# Side-chain changes in a minibinder against a SnoaL-like protein

The target was a SnoaL-like domain-containing protein from Actinomycetes, or possibly one domain of it.

Target sequence: MHMSTTTDHPARLAGQASREAASGRRKDEWLALFADDACVEDPVGPSHFDPEGKGHRGLEAISRFYDMTIATTESLEFLITDSLVCGNENVTIGTIRSVVGGAQIDAEGVIIYRVNEEGKIASLRAFWEVERAMKTVRTL

Its site spanned a loop bearing His48, Phe49 and Pro51, a helical stretch from Asp67 to Thr72, a strand-and-loop patch from Val100 to Ile105, and the segment from Trp128 to Thr139. A 67-residue binder met it mainly through its second helix.

Starting binder: GLIRILDKNFSVLFDDKGRIVNLVVDIDKFDEEAFEKEIEEIEKDPKRSHIAFKLYILLEAIKKLRQ

Predicted starting complex, target first:
């Protein structure tokens, strides 16, 4: 019987790949990480990117999310301080740092990646508070 | 296409992908309240709500420069 280590776990690897492709602006590589019926919530709940808070479900909606967000930033970094694996989920603790119009904003929080049996991301849920992030805004 | 947000002392231009391609602001003369009300109207349109988020980021940055 093969026991995966936490560093080799599919959920952790998928989360790492997602962050690297997004930071590198490799859209096709990023989209390829998702299951056909995956859902992205970033942030979870009603937001400027998802007014009804139902999530971006399916590759077409996830592609539009990328275009509205990741693609429009001048830079994107993930400052990860910890990572946990439970079941088929990776819980990542850290900060999503974005630069937009010469201003930096830090979305401190949690990103949870759940994978299916093929190792594809079935769910990406980013938890952060808009009001808290806005307090971090500064010019570069 | 281009999307232009104009106020007396603040100008931002977005391309059709939502990227900021031009930004001019007079920090000292900028009317925060008037601009915030304009953002609130943009925010009501679900198709433009993601632009409103970026404008809030810029508003917060300007506020902090004024201290």
């Amino acid at each position: 019987m093969h026991m995966s280590t936490t560093t080799d776990h599919p959920a952790r690897l998928a989360g790492q790949a997602s962050r690297e492709a997004a930071s590198g602006r490799r859209k096709d590589e990023w989209l390829a990480l998702f299951a056909d019926d995956a859902c992205v919530e970033d942030p979870v709940g009603p937001s400027h990117f998802d007014p009804e808070g139902k999530g971006h479900r399916g590759l077409e909606a996830i592609s539009r999310f990328y275009d509205m967000t990741i693609a429009t930033t001048e830079s994107l970094e993930f400052l990860i301080t910890d990572s946990l694996v439970c079941g088929n989920e990776n819980v990542t603790i850290g900060t999503i740092r974005s630069v937009v119009g010469g201003a930096q904003i830090d979305a401190e929080g949690v990103i949870i990646y759940r994978v299916n049996e093929e190792g594809k991301i079935a769910s990406l849920r980013a938890f952060w508070e808009v009001e808290r992030a806005m307090k971090t805004v500064r010019t570069l | 296409g281009l999307i232009r947000i104009l106020d007396k002392n603040f100008s931002v231009l977005f391309d059709d992908k939502g990227r900021i391609v031009n930004l001019v602001v007079d920090i000292d003369k900028f009317d925060e309240e008037a601009f915030e009300k304009e953002i609130e109207e943009i925010e009501k349109d679900p198709k433009r709500s993601h632009i409103a988020f970026k404008l809030y980021i810029l508003l917060e940055a300007i506020k902090k420069l004024r201290q």

All structures and binding outcomes here were computed, and none came from an experiment. Each variant was built on the running best and compared with it. Changed residues are the binder's, and the residues they touch are the target's.

## Variant 1

Arg19, in a loop against Thr72, was changed to Tyr, and Glu60, on the second helix against Val137, to Gln. Predicted target engagement fell sharply. No reliable pose emerged, so neither change could be singled out, and the starting design stayed.

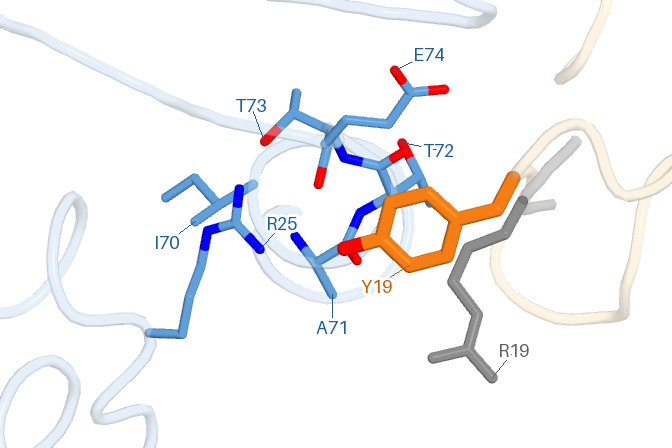
Arg19 to Tyr near target Ala71 and Thr72, overlaid on the earlier pose, with the old side chain gray, the new one orange and the target blue. Here and below, any dashes link polar atoms that lie close in one sampled model; the discussion ignores those that don't recur across predictions.

## Variant 2

Ser49, which touched His48 and hydrogen-bonded to its backbone, became Arg. Ile57, against Ile105, Met134 and Val137, became Val. The variant was predicted to be affinity-lowering and was dropped.

Arg49 lay on Pro51 instead, while Val57 kept the old contacts and added Val100. Despite some new packing nearby, binder His50 lost its backbone bond to His48 and its contact with Phe49, and binder Lys54 lost its bond to Thr72. These losses may explain the decline.

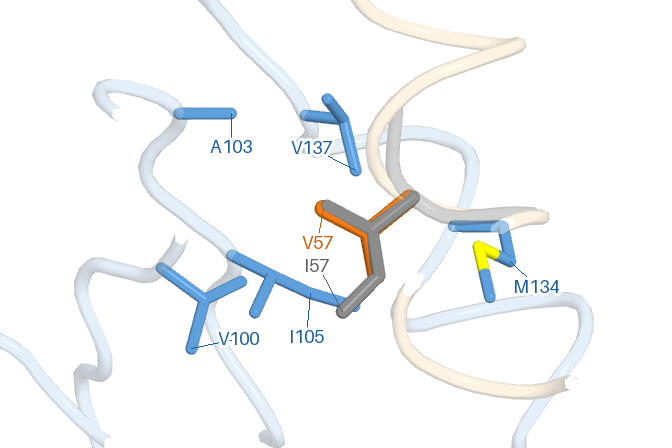
Ile57 to Val among target Val100, Ile105, Met134 and Val137.

## Variant 3

Phe53, nestled among His48, Phe49, Trp128, Val130 and Met134, became Leu. Lys64, hydrogen-bonded to the backbone of Lys135 and Val137, also became Leu. The predicted effect on binding was a large reduction, with no dependable pose. Losing either the ring in that largely aromatic pocket or the hydrogen-bonding amine could have been responsible.

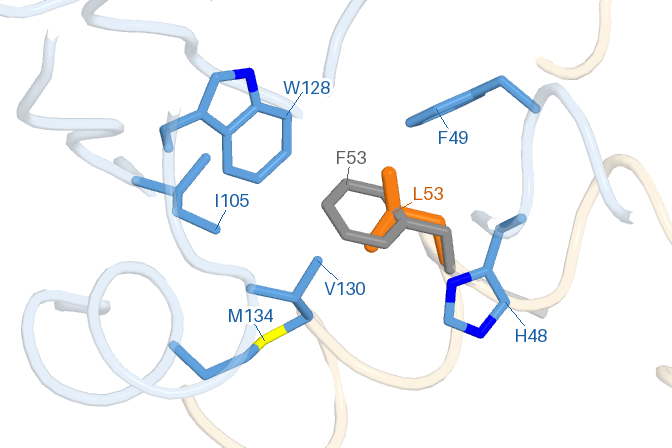
Phe53 to Leu near target His48, Phe49 and Trp128, overlaid on the earlier pose.

## Variant 4

Lys17, which grazed Asp67 and Thr72, became Asn, and Arg19, against Thr72, became Lys. Modelled engagement improved, and this became the running best.

Asn17 settled against Asp67, and Lys19 kept the Thr72 contact. A short polar side chain may fit this polar edge better, though the two changes were not separated.

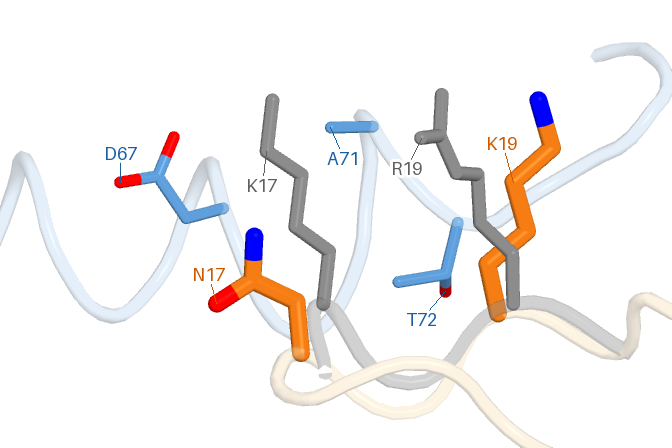
Lys17 to Asn and Arg19 to Lys beside target Asp67, Ala71 and Thr72.

## Variant 5

Glu60, against Val137, became Phe. Ala61, only brushing Ala103, Val137 and Thr139, became Asn. The pair was predicted to preserve affinity and was not kept.

Phe60 touched Met134 and Val137. Asn61 packed against all three of its neighbours and hydrogen-bonded to the side chain and backbone of Thr139. Why the added contacts brought no gain was unclear.

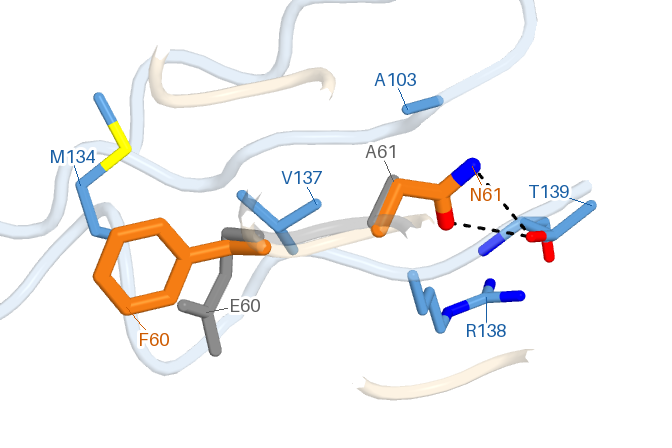
Glu60 to Phe and Ala61 to Asn near target Met134, Val137 and Thr139.

## Variant 6

Ala52, just within reach of His48, became Arg, and Ile57, against Ile105, Met134 and Val137, became Phe. Judged against the running best, predicted binding was far poorer, and the binder could not be placed with confidence. A ring may have crowded position 57, although Arg52 also added bulk.

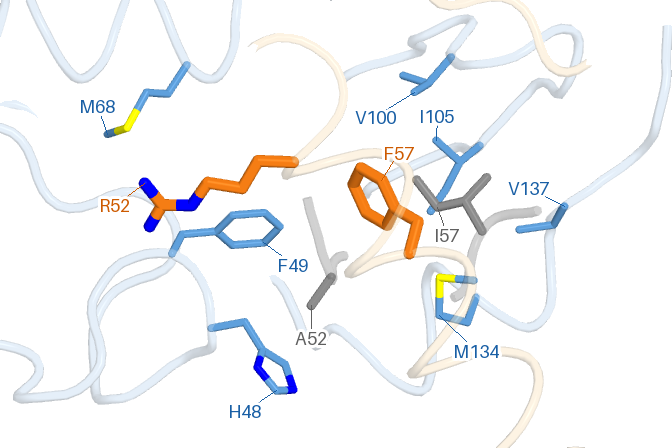
Ala52 to Arg and Ile57 to Phe near target His48, Ile105 and Met134.

## Variant 7

Lys19, against Thr72, and Ile57, in its hydrophobic pocket, both became Leu. Computed engagement dropped steeply, leaving no trustworthy pose. Leucine matches isoleucine in size but branches farther from the backbone, so shape may have mattered at 57. The lost charge at 19 was another candidate.

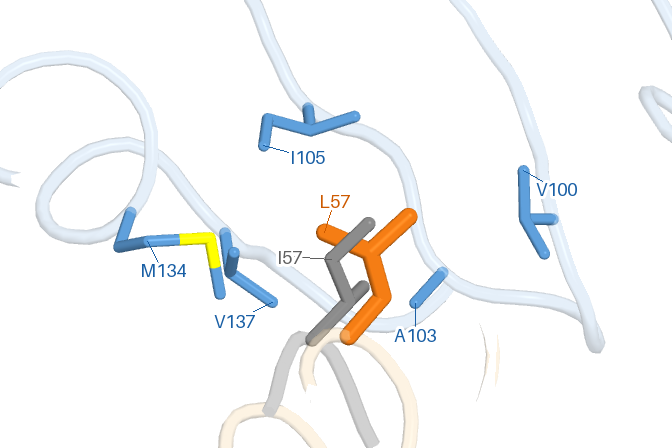
Ile57 to Leu among target Val100, Ile105, Met134 and Val137.

## Variant 8

Glu60, against Val137, became Gln. Lys64, which touched Val137 and bonded to its backbone and that of Lys135, became Thr. The variant was predicted to be strongly affinity-lowering and had no convincing pose. Threonine was probably too short to make those bonds, but Gln60 had also been present in variant 1 and remained suspect.

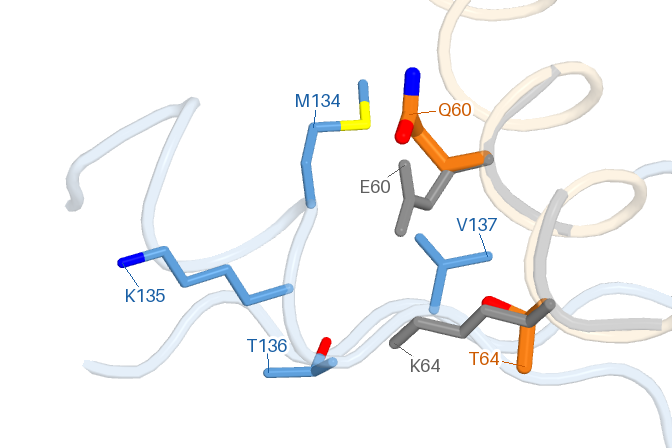
Glu60 to Gln and Lys64 to Thr near target Lys135 and Val137, overlaid on the earlier pose.

## Variant 9

Gly18, at the fringe of Thr72, became Met, and Ile57, against Ile105, Met134 and Val137, became Trp. The modelled effect on binding was a large loss, with the pose left uncertain. Tryptophan may have overfilled the pocket, or the loop may have needed glycine's flexibility.

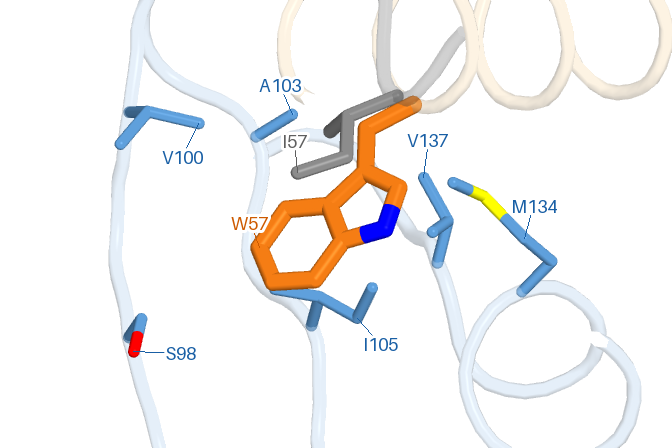
Ile57 to Trp among target Val100, Ile105 and Met134, overlaid on the earlier pose.

## Variant 10

Ile57, in the same pocket, and Ala61, lightly touching Ala103, Val137 and Thr139, both became Val. Predicted engagement was reduced, and the running best stood.

Val57 held Met134 and Val137 but lost Ile105. Val61 rested on Thr139, while binder Lys64 no longer packed against Val137. Valine also favors helices less than alanine, so either change could have contributed.

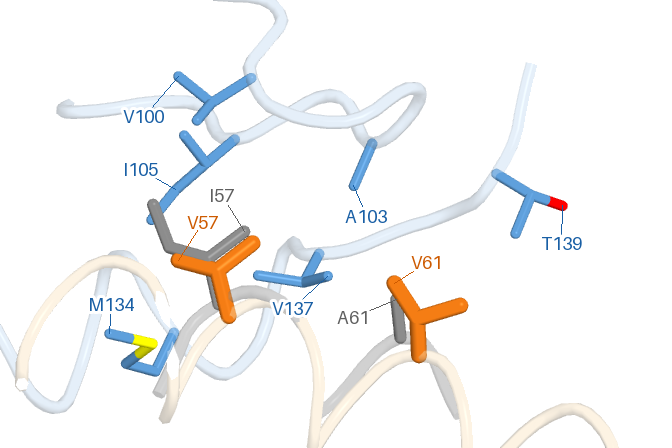
Ile57 to Val and Ala61 to Val near target Ile105, Val137 and Thr139.

## Variant 11

Glu60, against Val137, became Leu, and Leu65, against Thr139, became Phe. The pair was predicted to lower affinity greatly and gave no reliable pose. Position 60 had accepted bulk in variant 5, which cast some suspicion on the ring at 65.

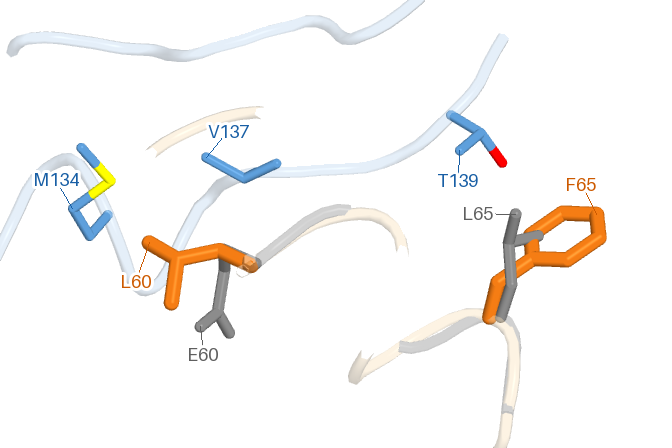
Glu60 to Leu and Leu65 to Phe near target Val137 and Thr139, overlaid on the earlier pose.

## Variant 12

Ser49, by now without a steady contact, became Arg. Lys54, which touched Thr72 and Val100 and hydrogen-bonded to Thr72 and the Met68 backbone, became Tyr. The predicted effect on binding was an improvement, and both changes were carried forward.

Arg49 lay against His48 and Pro51. Tyr54 kept the lysine's interactions and added Phe49. Tyrosine plausibly suited this mixed surface by offering a hydroxyl to the polar groups and a ring to the nonpolar ones.

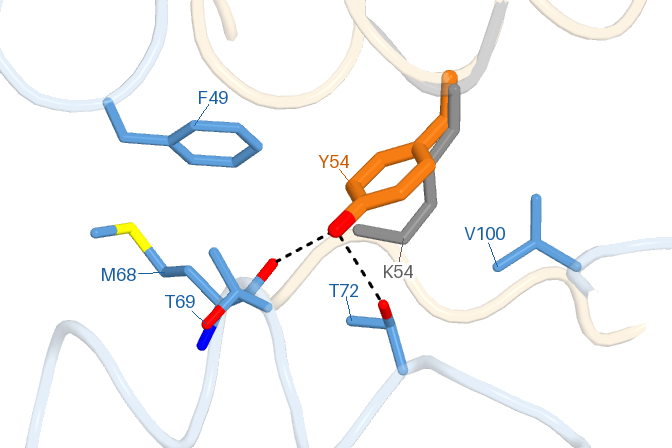
Lys54 to Tyr among target Phe49, Met68, Thr72 and Val100.

## Variant 13

Tyr56, against His48 and Met134, became Lys, and Glu60, now against Met134 and Val137, became His. Modelled engagement was comparable to the running best, which stayed.

Both new side chains kept those contacts, and Lys56 added a hydrogen bond to His48. Position 56 therefore seemed not to require a ring.

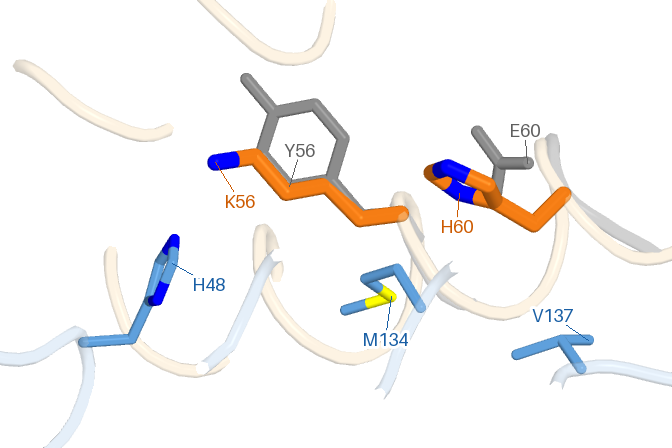
Tyr56 to Lys and Glu60 to His near target His48, Met134 and Val137.

## Variant 14

Lys19, against Thr72, became Glu, and Glu60, against Met134 and Val137, became Pro. The variant was predicted to be severely affinity-lowering, with no credible pose. Proline probably disrupted the helix, and Glu19 may have been repelled by the target's nearby Glu74.

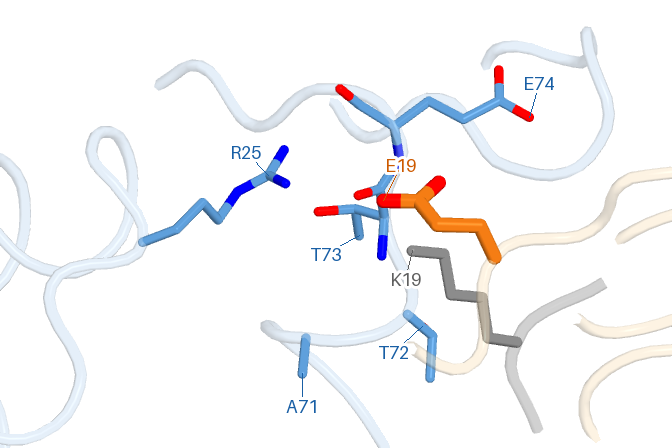
Lys19 to Glu near target Thr72 and Glu74, overlaid on the earlier pose.

## Variant 15

Ile57, against Val100, Ile105, Met134 and Val137, became Glu, and Leu65, against Thr139, became Tyr. Computed binding suffered a large reduction, and no pose could be trusted. Burying a charge among hydrophobic residues was a likely cost, though a ring at 65 was again involved.

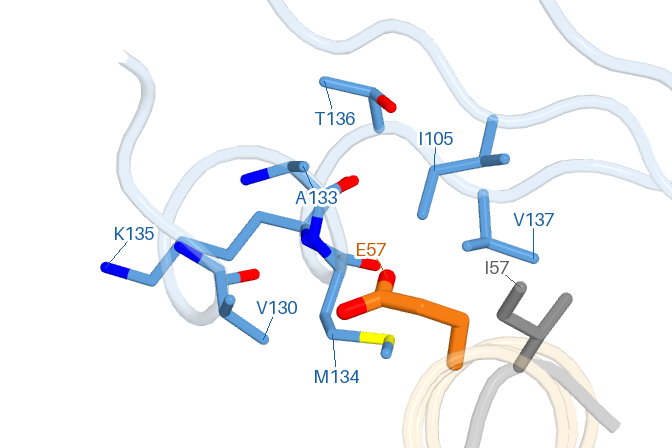
Ile57 to Glu near target Ile105, Met134 and Val137, overlaid on the earlier pose.

## Variant 16

Ile20, skimming Val100 and Gly101, became Val, and Arg49, against His48 and Pro51, reverted to Ser. Predicted engagement was about the same, so neither change was adopted.

Val20 touched Gly101. Ser49 and binder His50 both bonded to the His48 backbone, while binder Tyr56 lost contact with that residue. Arg49 appeared dispensable, hinting that Tyr54 had supplied the gain in variant 12.

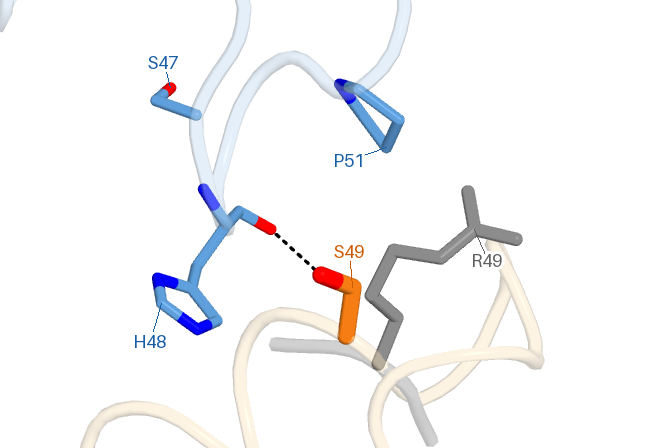
Arg49 to Ser beside target His48 and Pro51.

## Variant 17

Leu6, on the first strand with no steady target contact, became Glu. Glu60, against Met134 and Val137, became Met. The variant was predicted to enhance affinity and became the running best.

Glu6 made no steady contact either, and Met60 kept the same partners. A flexible nonpolar chain probably suited them better than a carboxylate, but an indirect effect of Glu6 could not be excluded.

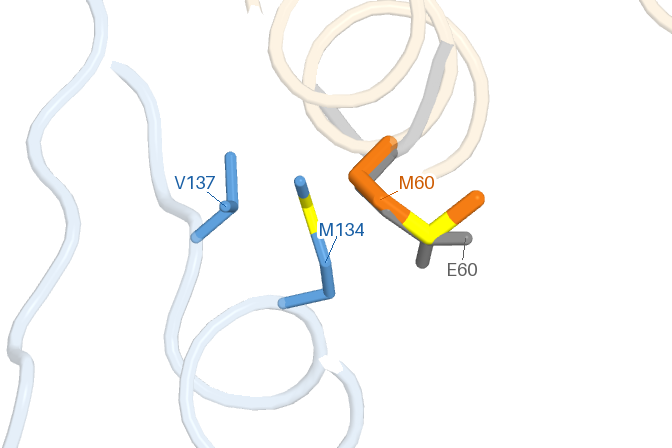
Glu60 to Met against target Met134 and Val137.

## Variant 18

Asp16, a loop residue with no steady contact, became Glu, and Ile57, against Val100, Ile105, Met134 and Val137, became Val. The predicted effect on binding was neutral, and the running best was retained.

Glu16 stayed off the interface, and Val57 lost only Ile105. Valine was thus tolerable here, so the declines in variants 2 and 10 may have depended on the partner changes or the earlier background.

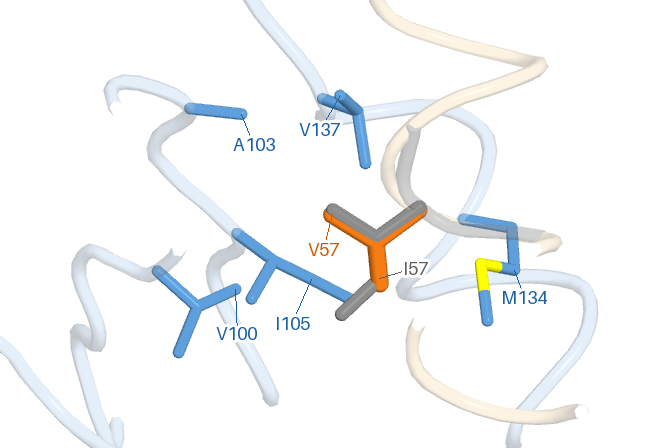
Ile57 to Val among target Val100, Ile105, Met134 and Val137.

## The best design

Variant 17 was best overall, with a confidently modelled interface and predicted binding far better than at the start. It carried Leu6 to Glu, Lys17 to Asn, Arg19 to Lys, Ser49 to Arg, Lys54 to Tyr and Glu60 to Met.

Final binder: GLIRIEDKNFSVLFDDNGKIVNLVVDIDKFDEEAFEKEIEEIEKDPKRRHIAFYLYILLMAIKKLRQ

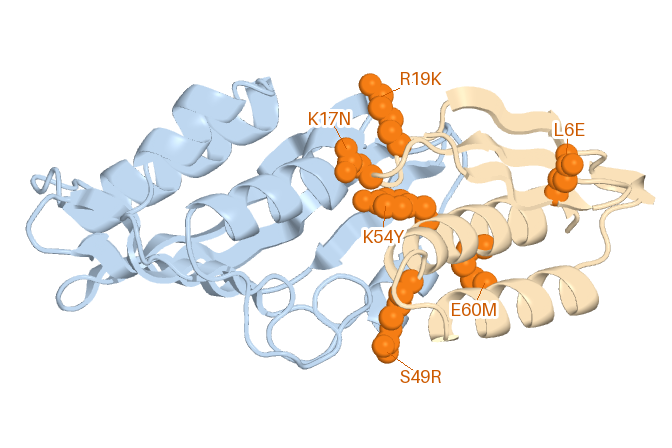
The final complex, with the target pale blue, the binder pale orange and the changed side chains as orange spheres.

## What this target wants from a binder

The predictions favored a hydrophobic core on the binder's second helix: Phe53 against His48, Phe49, Trp128 and Met134, and a β-branched residue at 57, preferably Ile, among Val100, Ile105, Met134 and Val137. Beside these, they favored Tyr54 for combined packing and hydrogen bonding, and flexible, nonpolar Met60 over Met134 and Val137.

At the edges, they favored Lys64 for bonding to the target backbone, Leu65 against Thr139, Asn17 by Asp67 and a positive side chain at 19 by Thr72. Binder Glu43 and His50 held the target's His48 loop but were never varied, while positions 49 and 56 allowed some choice.

The predictions argued against rings, leucine or an acid at 57, rings at 65, Gln, Leu or Pro at 60, and giving up Phe53, Lys64 or the charge at 19. Every variant paired two changes, so these preferences remained inferences about the individual residues.